# Editing a helical minibinder against a bacterial phosphatase

The starting design was a 75-residue minibinder that laid two helices against a protein-tyrosine-phosphatase from a Cytophagales bacterium. All structures and binding outcomes here came from computation, and none was measured.

Target sequence: MKVLFVCLGNICRSPMAEGIFNKLVKERGLGQKYTSDSAGTAGYHIGELPDFRTRKICEVNATPLNHRGRKLLKEDINTFDLILAMDLMNYKDILEQLLVSDSEKSKVRIMRSYEPDGYGKEVPDPYYGDLEDFKLVYSMLENACTCMLDELELNSIE

Starting design: SELARGKLLYAMSAFSRFMAKAGRILKKLERMLREDGDDPATLRRIEEILRLLAKVYRRNSPALEKAFREYMASQ

In silico complex, binder last:
Amino acid sequence: MKVLFVCLGNICRSPMAEGIFNKLVKERGLGQKYTSDSAGTAGYHIGELPDFRTRKICEVNATPLNHRGRKLLKEDINTFDLILAMDLMNYKDILEQLLVSDSEKSKVRIMRSYEPDGYGKEVPDPYYGDLEDFKLVYSMLENACTCMLDELELNSIE
Amino acid sequence: SELARGKLLYAMSAFSRFMAKAGRILKKLERMLREDGDDPATLRRIEEILRLLAKVYRRNSPALEKAFREYMASQ
């Protein structure tokens, strides 16, 4: 199963989510079953490493990152089984940029929708914040990725 | 409120989908136990799946109860 995490610039939220998901997959011994990538709805940071604050928080939490910023591509809707938007604007941009059909809409989910109390909840953009905002985003993504992976595992069993 | 109602309906729907899925999984585990229940690897797999079901139940049940209390408080 191939999972794509999407935010605006692909340097703060979505590389962090990719790293956290990969860490959870490895910890559970699920590396043969799941792979992931991340992308941005905008091309502001193509080729760049994740934001230094993302790299610092991930390092502190033993969350390896191996990613450089890339733009979301039309082919991503075919390549990935599941595409995760960090917020509602990312969700809208994915639908528009990938020309997502009605039959494909089930592939695109809002990240915090996997949480049982996730109605209307988003992963806020920490770009203009400080390191504490990045710590909070890490905690949000760790919880959301845990809920998501649990649901994906139940779906594969049934 | 409309927000509180939305949260409650969301939590109810999520819990309903989980319970339906859990029922199907338990039927599968019953078959596994009947067919291969002497195999230690099968028993370890059943245990892993039961632990996952319990984990998701413990996450969803309090969230639904909380959403209902918030809805009632908003009436």
């Amino acid at each position: 199963m191939k999972v794509l995490f999407v935010c605006l610039g692909n340097i703060c939220r979505s590389p962090m989510a990719e790293g956290i998901f990969n860490k959870l997959v490895k910890e559970r011994g699920l590396g043969q079953k799941y792979t992931s990538d991340s992308a941005g709805t905008a091309g502001y940071h193509i080729g760049e490493l994740p934001d230094f604050r993302t790299r610092k928080i991930c390092e502190v939490n033993a969350t390896p990152l191996n990613h450089r910023g890339r733009k979301l591509l039309k082919e991503d809707i075919n390549t990935f089984d599941l595409i995760l938007a960090m917020d509602l604007m990312n969700y809208k941009d994915i639908l528009e940029q990938l020309l997502v059909s009605d039959s494909e809409k089930s592939k695109v989910r809002i990240m915090r929708s996997y949480e049982p109390d996730g109605y209307g909840k988003e992963v806020p953009d920490p770009y203009y914040g400080d390191l504490e905002d990045f710590k909070l985003v890490y905690s949000m993504l760790e919880n959301a990725c845990t809920c998501m992976l649990d649901e994906l595992e139940l779906n594969s069993i049934e | 409120s409309e927000l509180a109602r939305g949260k409650l309906l969301y939590a109810m729907s999520a819990f309903s989908r989980f319970m339906a899925k859990a029922g199907r999984i338990l039927k599968k585990l019953e078959r596994m136990l009947r067919e291969d229940g002497d195999d230690p690897a099968t028993l370890r797999r059943i245990e892993e799946i039961l632990r996952l079901l319990a984990k998701v139940y413990r996450r969803n049940s309090p969230a639904l109860e909380k959403a209902f209390r918030e809805y009632m408080a908003s009436q």

One end of the binder met the target loop around P116 and Y119. The rest of the interface followed the target's last helix, from C147 past D150 and L154 to I157, and reached the terminal E158. Each step edited the reference, meaning the best design so far. Edited positions always belong to the binder.

## Step 1: Positions 55 and 59

The edits were K to G at position 55 and R to W at position 59. Both original residues formed salt bridges with target D150, and R59 also lay against target P116 and C147.

The variant was predicted to bind far worse. W59 touched target P116, N143 and C147, but both salt bridges vanished. Leaving D150 without these partners probably hurt, and glycine may have weakened the helix.

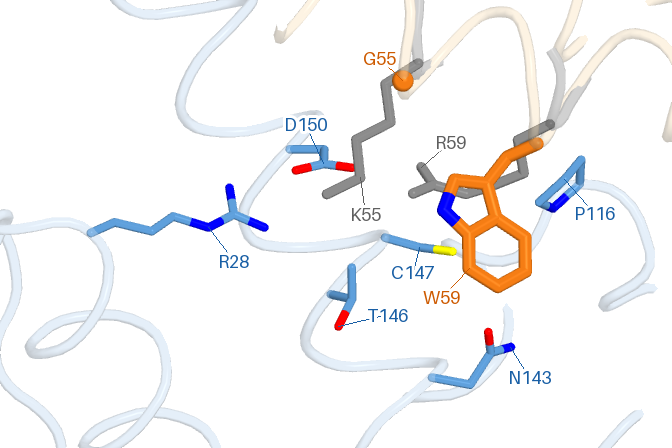
The K55G and R59W edits near target D150, C147 and P116, with old side chains gray, new ones orange and target residues blue. Only one of the repeated predictions is pictured each time, with dashes for its possible hydrogen bonds; a bond that most other predictions lack is treated as absent in the text.

## Step 2: Position 28

K to F at position 28 replaced a lysine hydrogen-bonded to the backbone of target I157.

Predicted binding was about the same, and the reference stayed. The ring rested against target I157 and E158, perhaps making up for the lost bond.

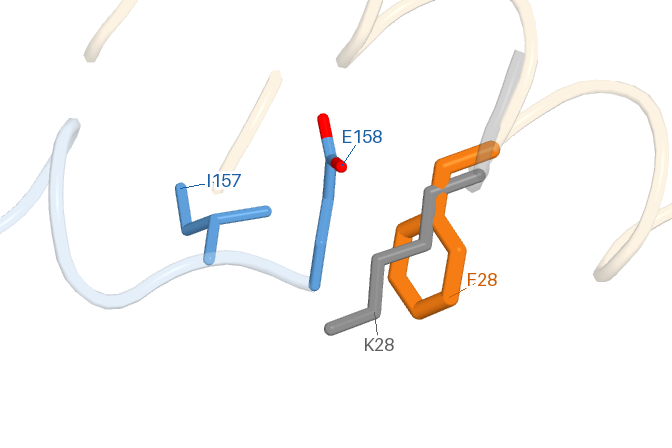
The K28F edit beside target I157 and E158.

## Step 3: Positions 18 and 63

F to K at position 18 came with A to M at position 63. F18 had leaned on target L154, and A63 on target P116.

This pair was predicted to bind far worse. K18 left L154 for a salt bridge with target E151, while M63 reached target P116 and D117. Binder L3 and Y10 lost some loop contacts. Uncovering L154 or crowding the loop could each have contributed.

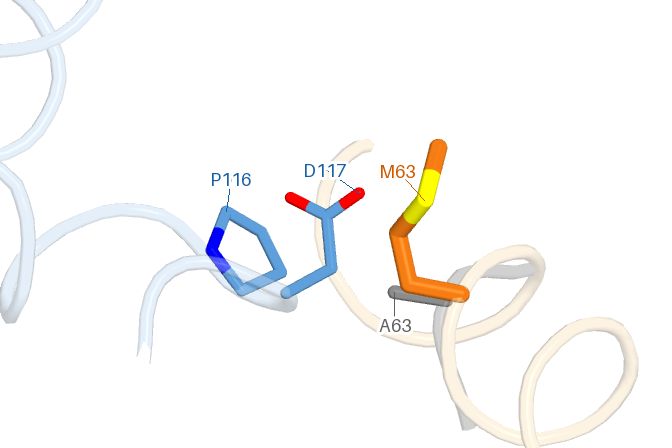
The A63M edit beside target P116 and D117.

## Step 4: Positions 11 and 55

The edits were A to E at position 11, which grazed target P116, and K to G at position 55, a partner of target D150.

Much weaker binding was predicted. E11 hydrogen-bonded to the backbone of target D117 but brought like charges together, and G55 no longer held D150. Either cost might have outweighed a new salt bridge from binder K66 to D117.

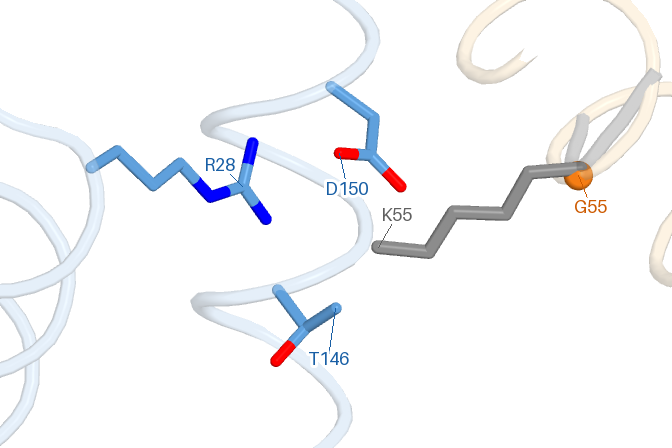
The K55G edit near target R28, T146 and D150.

## Step 5: Positions 25 and 60

I to K at position 25 accompanied N to R at position 60. I25 had nestled against target L154, I157 and E158, whereas N60 only brushed target P116.

The design was predicted to bind far worse and could not be placed reliably on the target. A charge in the hydrophobic cluster was a plausible cause, although the bulky R60 may have shared the blame.

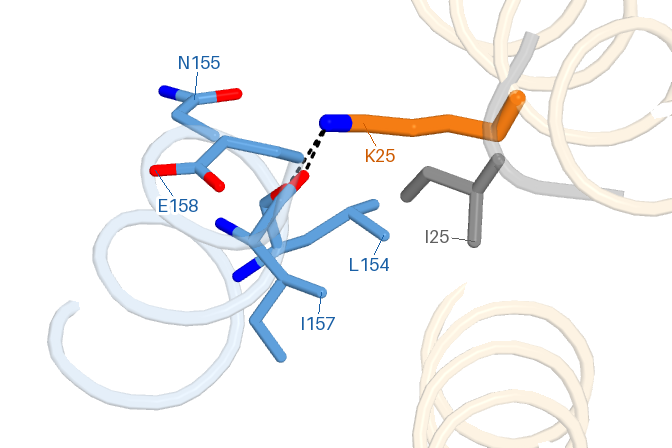
The I25K edit near target L154, N155, I157 and E158.

## Step 6: Position 18

F to M at position 18 exchanged the ring lying against target L154 for a flexible, nonpolar chain.

The variant was predicted to bind worse. M18 made no lasting contact with the target. This single edit suggested that the ring's shape mattered beyond its hydrophobicity.

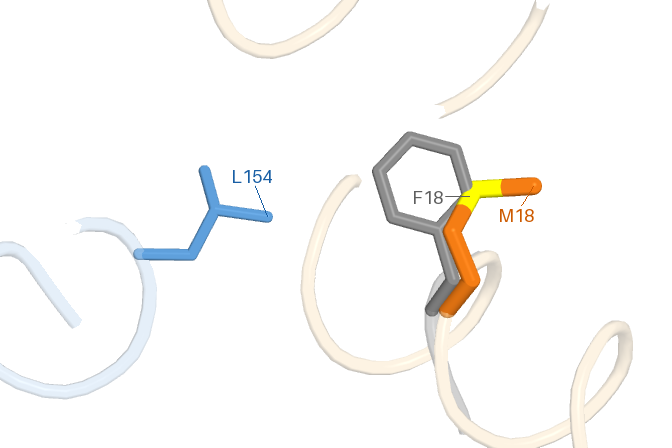
The F18M edit beside target L154.

## Step 7: Position 56

V to W at position 56 enlarged a residue seated against target D150 and L154.

Predicted binding became far worse. W56 kept L154 but lost D150, and binder L3 and Y10 gave up some distant loop contacts. The large ring probably did not fit and shifted the binder.

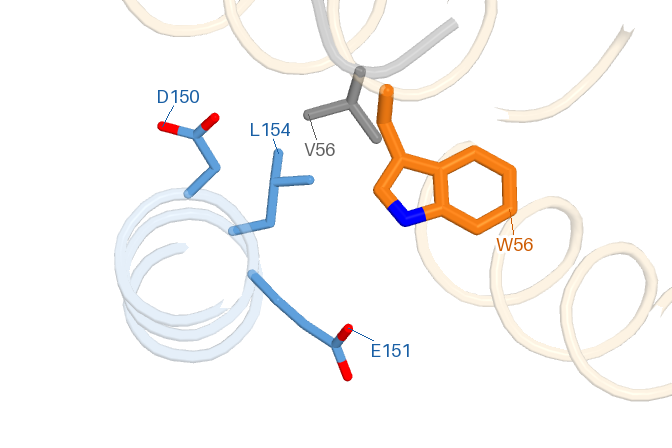
The V56W edit near target D150, E151 and L154.

## Step 8: Position 33

L to K at position 33 changed a first-helix residue that lay away from the interface.

This design was predicted to bind better and became the reference, so K33 was carried forward. The lysine also stayed clear of the target, leaving the gain unexplained by contacts.

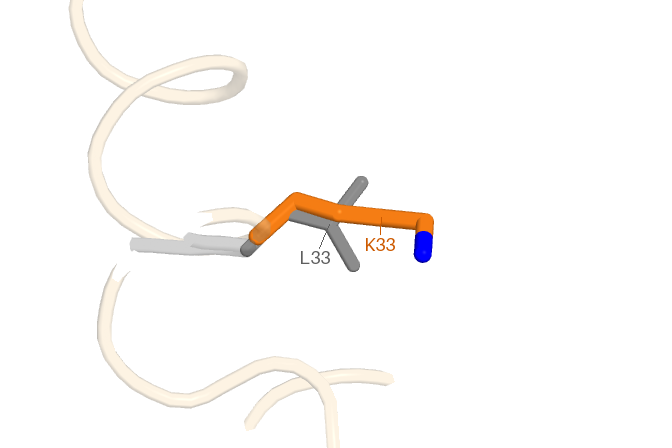
The L33K edit, with no target residue close enough to be drawn.

## Step 9: Position 10

Y to H at position 10 altered a residue that covered the target loop from P116 to Y119 and hydrogen-bonded to the backbone of target S113 and E115.

Predicted binding hardly changed, and Y10 was retained. H10 kept the hydrogen bonds and touched target S113, P116 and Y119, though no longer D117 or G118. A smaller polar ring apparently served about as well.

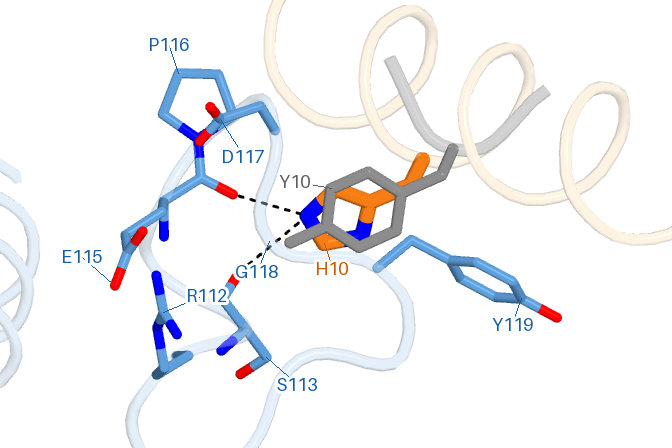
The Y10H edit beside the target stretch from R112 to Y119.

## Step 10: Positions 7 and 59

The edits were K to I at position 7, which touched target Y119, and R to I at position 59, which met target P116, C147 and D150.

Together they were predicted to bind far worse. I7 still touched Y119, but I59 kept only P116. As in step 1, losing the arginine's salt bridge was a likely cause, though it was not isolated.

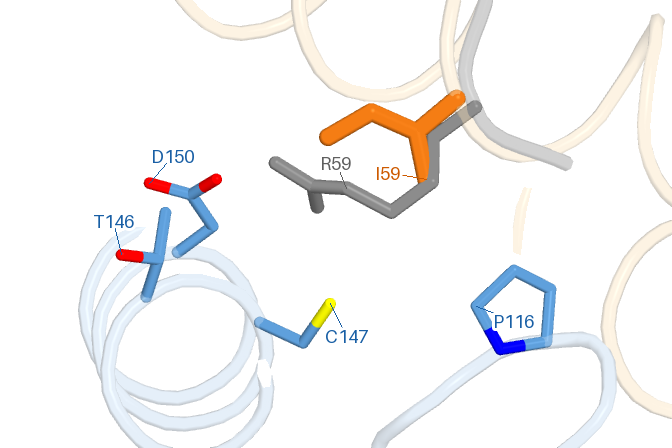
The R59I edit near target P116, T146, C147 and D150.

## Step 11: Positions 24 and 55

R to I at position 24 was paired with K to W at position 55. The old residues formed salt bridges with target E158 and D150, respectively.

The result was predicted to bind worse. I24 only skimmed E158, and W55 hydrogen-bonded to D150. A neutral bond probably could not make up for the lost charge pairs.

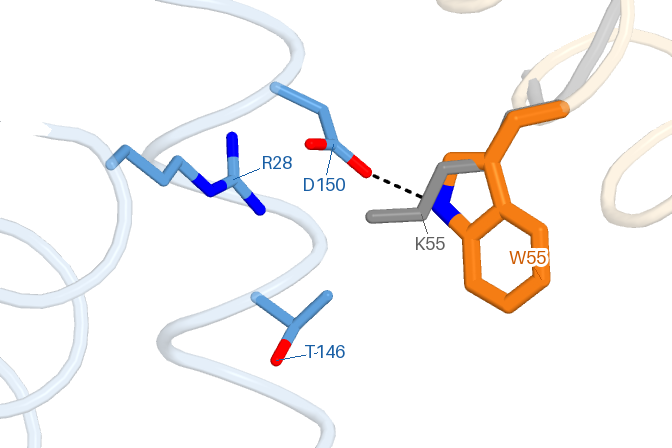
The K55W edit near target R28, T146 and D150.

## Step 12: Positions 52 and 53

L to A at position 52 and L to A at position 53 shortened neighboring side chains. Both leucines had pressed against target L154, and L52 also met target D150 and E153.

The shortened variant was predicted to bind far worse. The alanines scarcely reached L154, probably leaving a gap in the hydrophobic center of the interface.

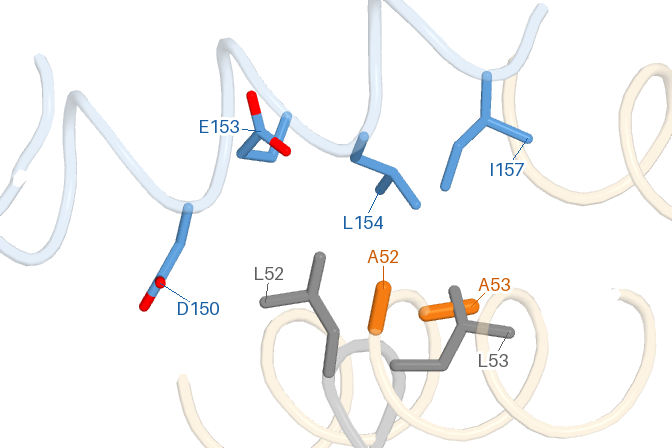
The L52A and L53A edits near target D150, E153, L154 and I157.

## Step 13: Position 21

K to Y at position 21 replaced a residue that lay along target L154 and E158 and hydrogen-bonded to target N155.

Weaker binding was predicted. Y21 instead touched target E151 and N155, and binder R24, I25 and K28 lost contacts with the target's tail. The ring seemed to unsettle a region that the slender lysine suited.

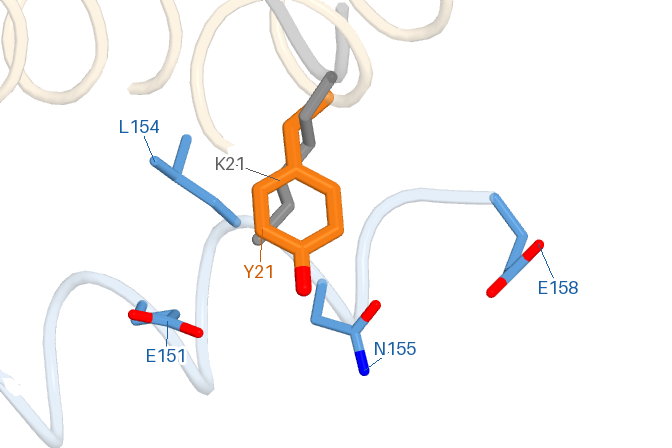
The K21Y edit near target E151, L154, N155 and E158.

## Step 14: Positions 3 and 52

The edits were L to I at position 3, beside target Y119, and L to F at position 52, against target D150, E153 and L154.

This combination was predicted to bind worse. I3 nearly lost Y119. F52 added target I157, but binder K21 and L53 came away from L154. The ring may have displaced its neighbors, though the edits' effects could not be separated.

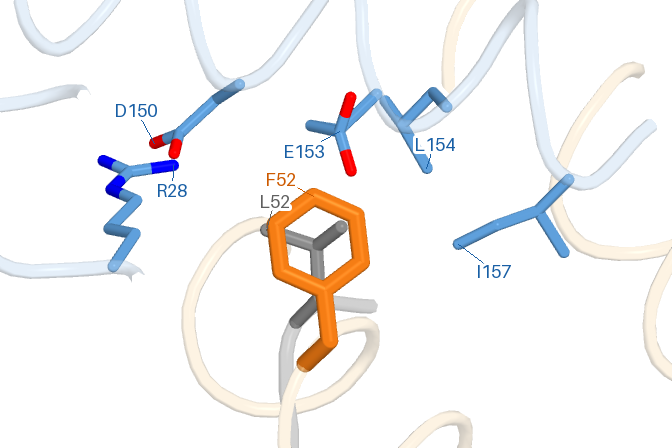
The L52F edit near target D150, E153, L154 and I157.

## Step 15: Positions 18 and 55

F to G at position 18 came with K to E at position 55. F18 had covered target L154, and K55 had paired with target D150 while lying close to target R28.

Binding was predicted to be far worse. G18 lost hold of the target, and E55 made only glancing contact with D150. The missing ring and repulsion between the acids probably both counted.

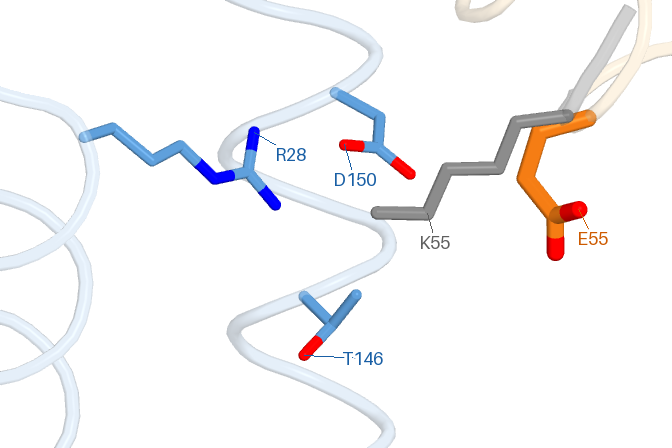
The K55E edit near target R28, T146 and D150.

## Step 16: Positions 52 and 53

L to E at position 52 and L to F at position 53 replaced the adjacent leucines resting on target L154.

The variant was predicted to bind far worse, with no dependable placement on the target. Glutamate would have faced the acidic D150 and E153 there, and phenylalanine may have been too bulky.

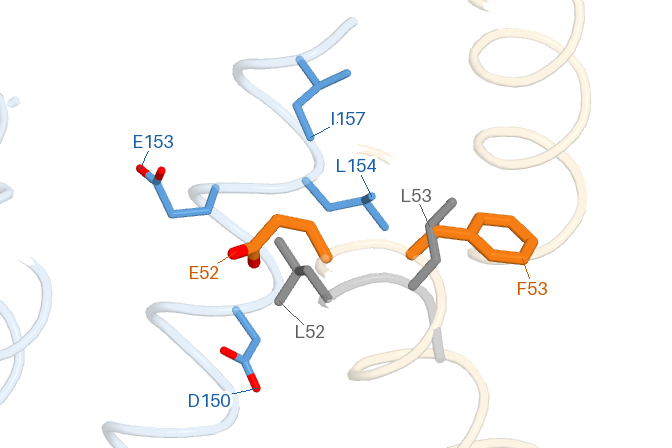
The L52E and L53F edits near target D150, E153, L154 and I157.

## Step 17: Positions 10 and 68

Y to W at position 10 was combined with F to Y at position 68. Y10 had covered the target loop and bonded to its backbone, while F68 lay outside the interface.

The pair was predicted to bind better, and both edits entered the reference. W10 spread across target S113 and P116 through Y119, keeping the hydrogen bond to E115 but not to S113. Y68 stayed off the target. The broader ring plausibly helped, although neither edit was tested alone.

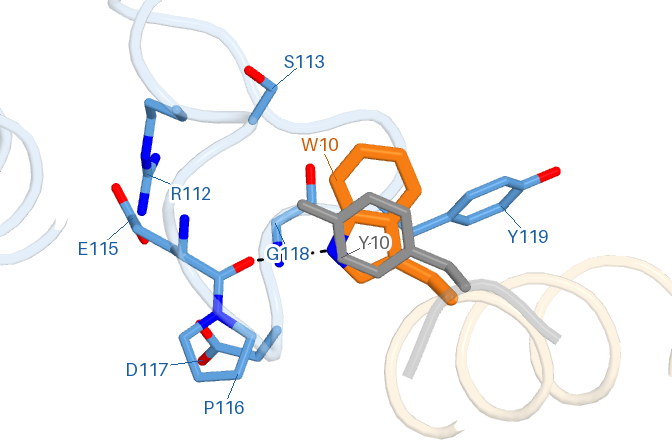
The Y10W edit beside the target stretch from R112 to Y119.

## What the predictions favored

The best design carried K33, W10 and Y68. It was predicted to bind better than the start, with a confidently modelled interface.

Final design: SELARGKLLWAMSAFSRFMAKAGRILKKLERMKREDGDDPATLRRIEEILRLLAKVYRRNSPALEKAYREYMASQ

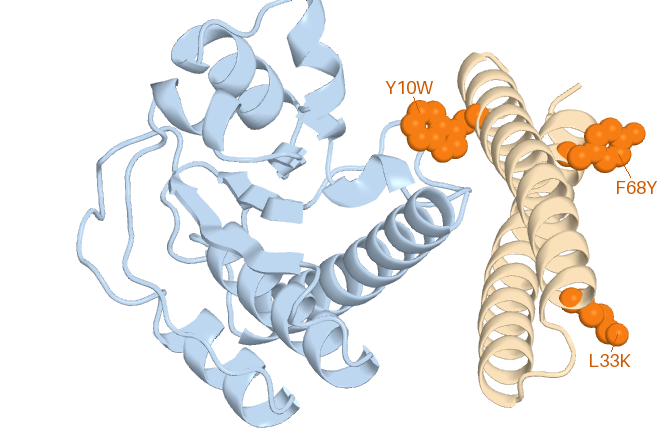
The final complex, with the target pale blue, the binder pale orange and side chains that differ from the start as orange spheres.

The predictions favored a snug hydrophobic cluster around target L154, supplied by binder F18, I25, L52, L53 and V56. They also favored long, positive side chains near the target's acids: binder K55 and R59 at D150, and K21 and R24 at E158. Of these positions, only 18, 21 and 56 were tested alone, so the other preferences remained less certain.

At the target loop, they favored an aromatic ring able to donate a hydrogen bond at binder position 10, with tryptophan in the best design. Binder position 28 tolerated lysine or phenylalanine. The changes to avoid were charges or gaps in the L154 cluster, oversized residues such as tryptophan at position 56, and loss or reversal of the positive charge facing D150.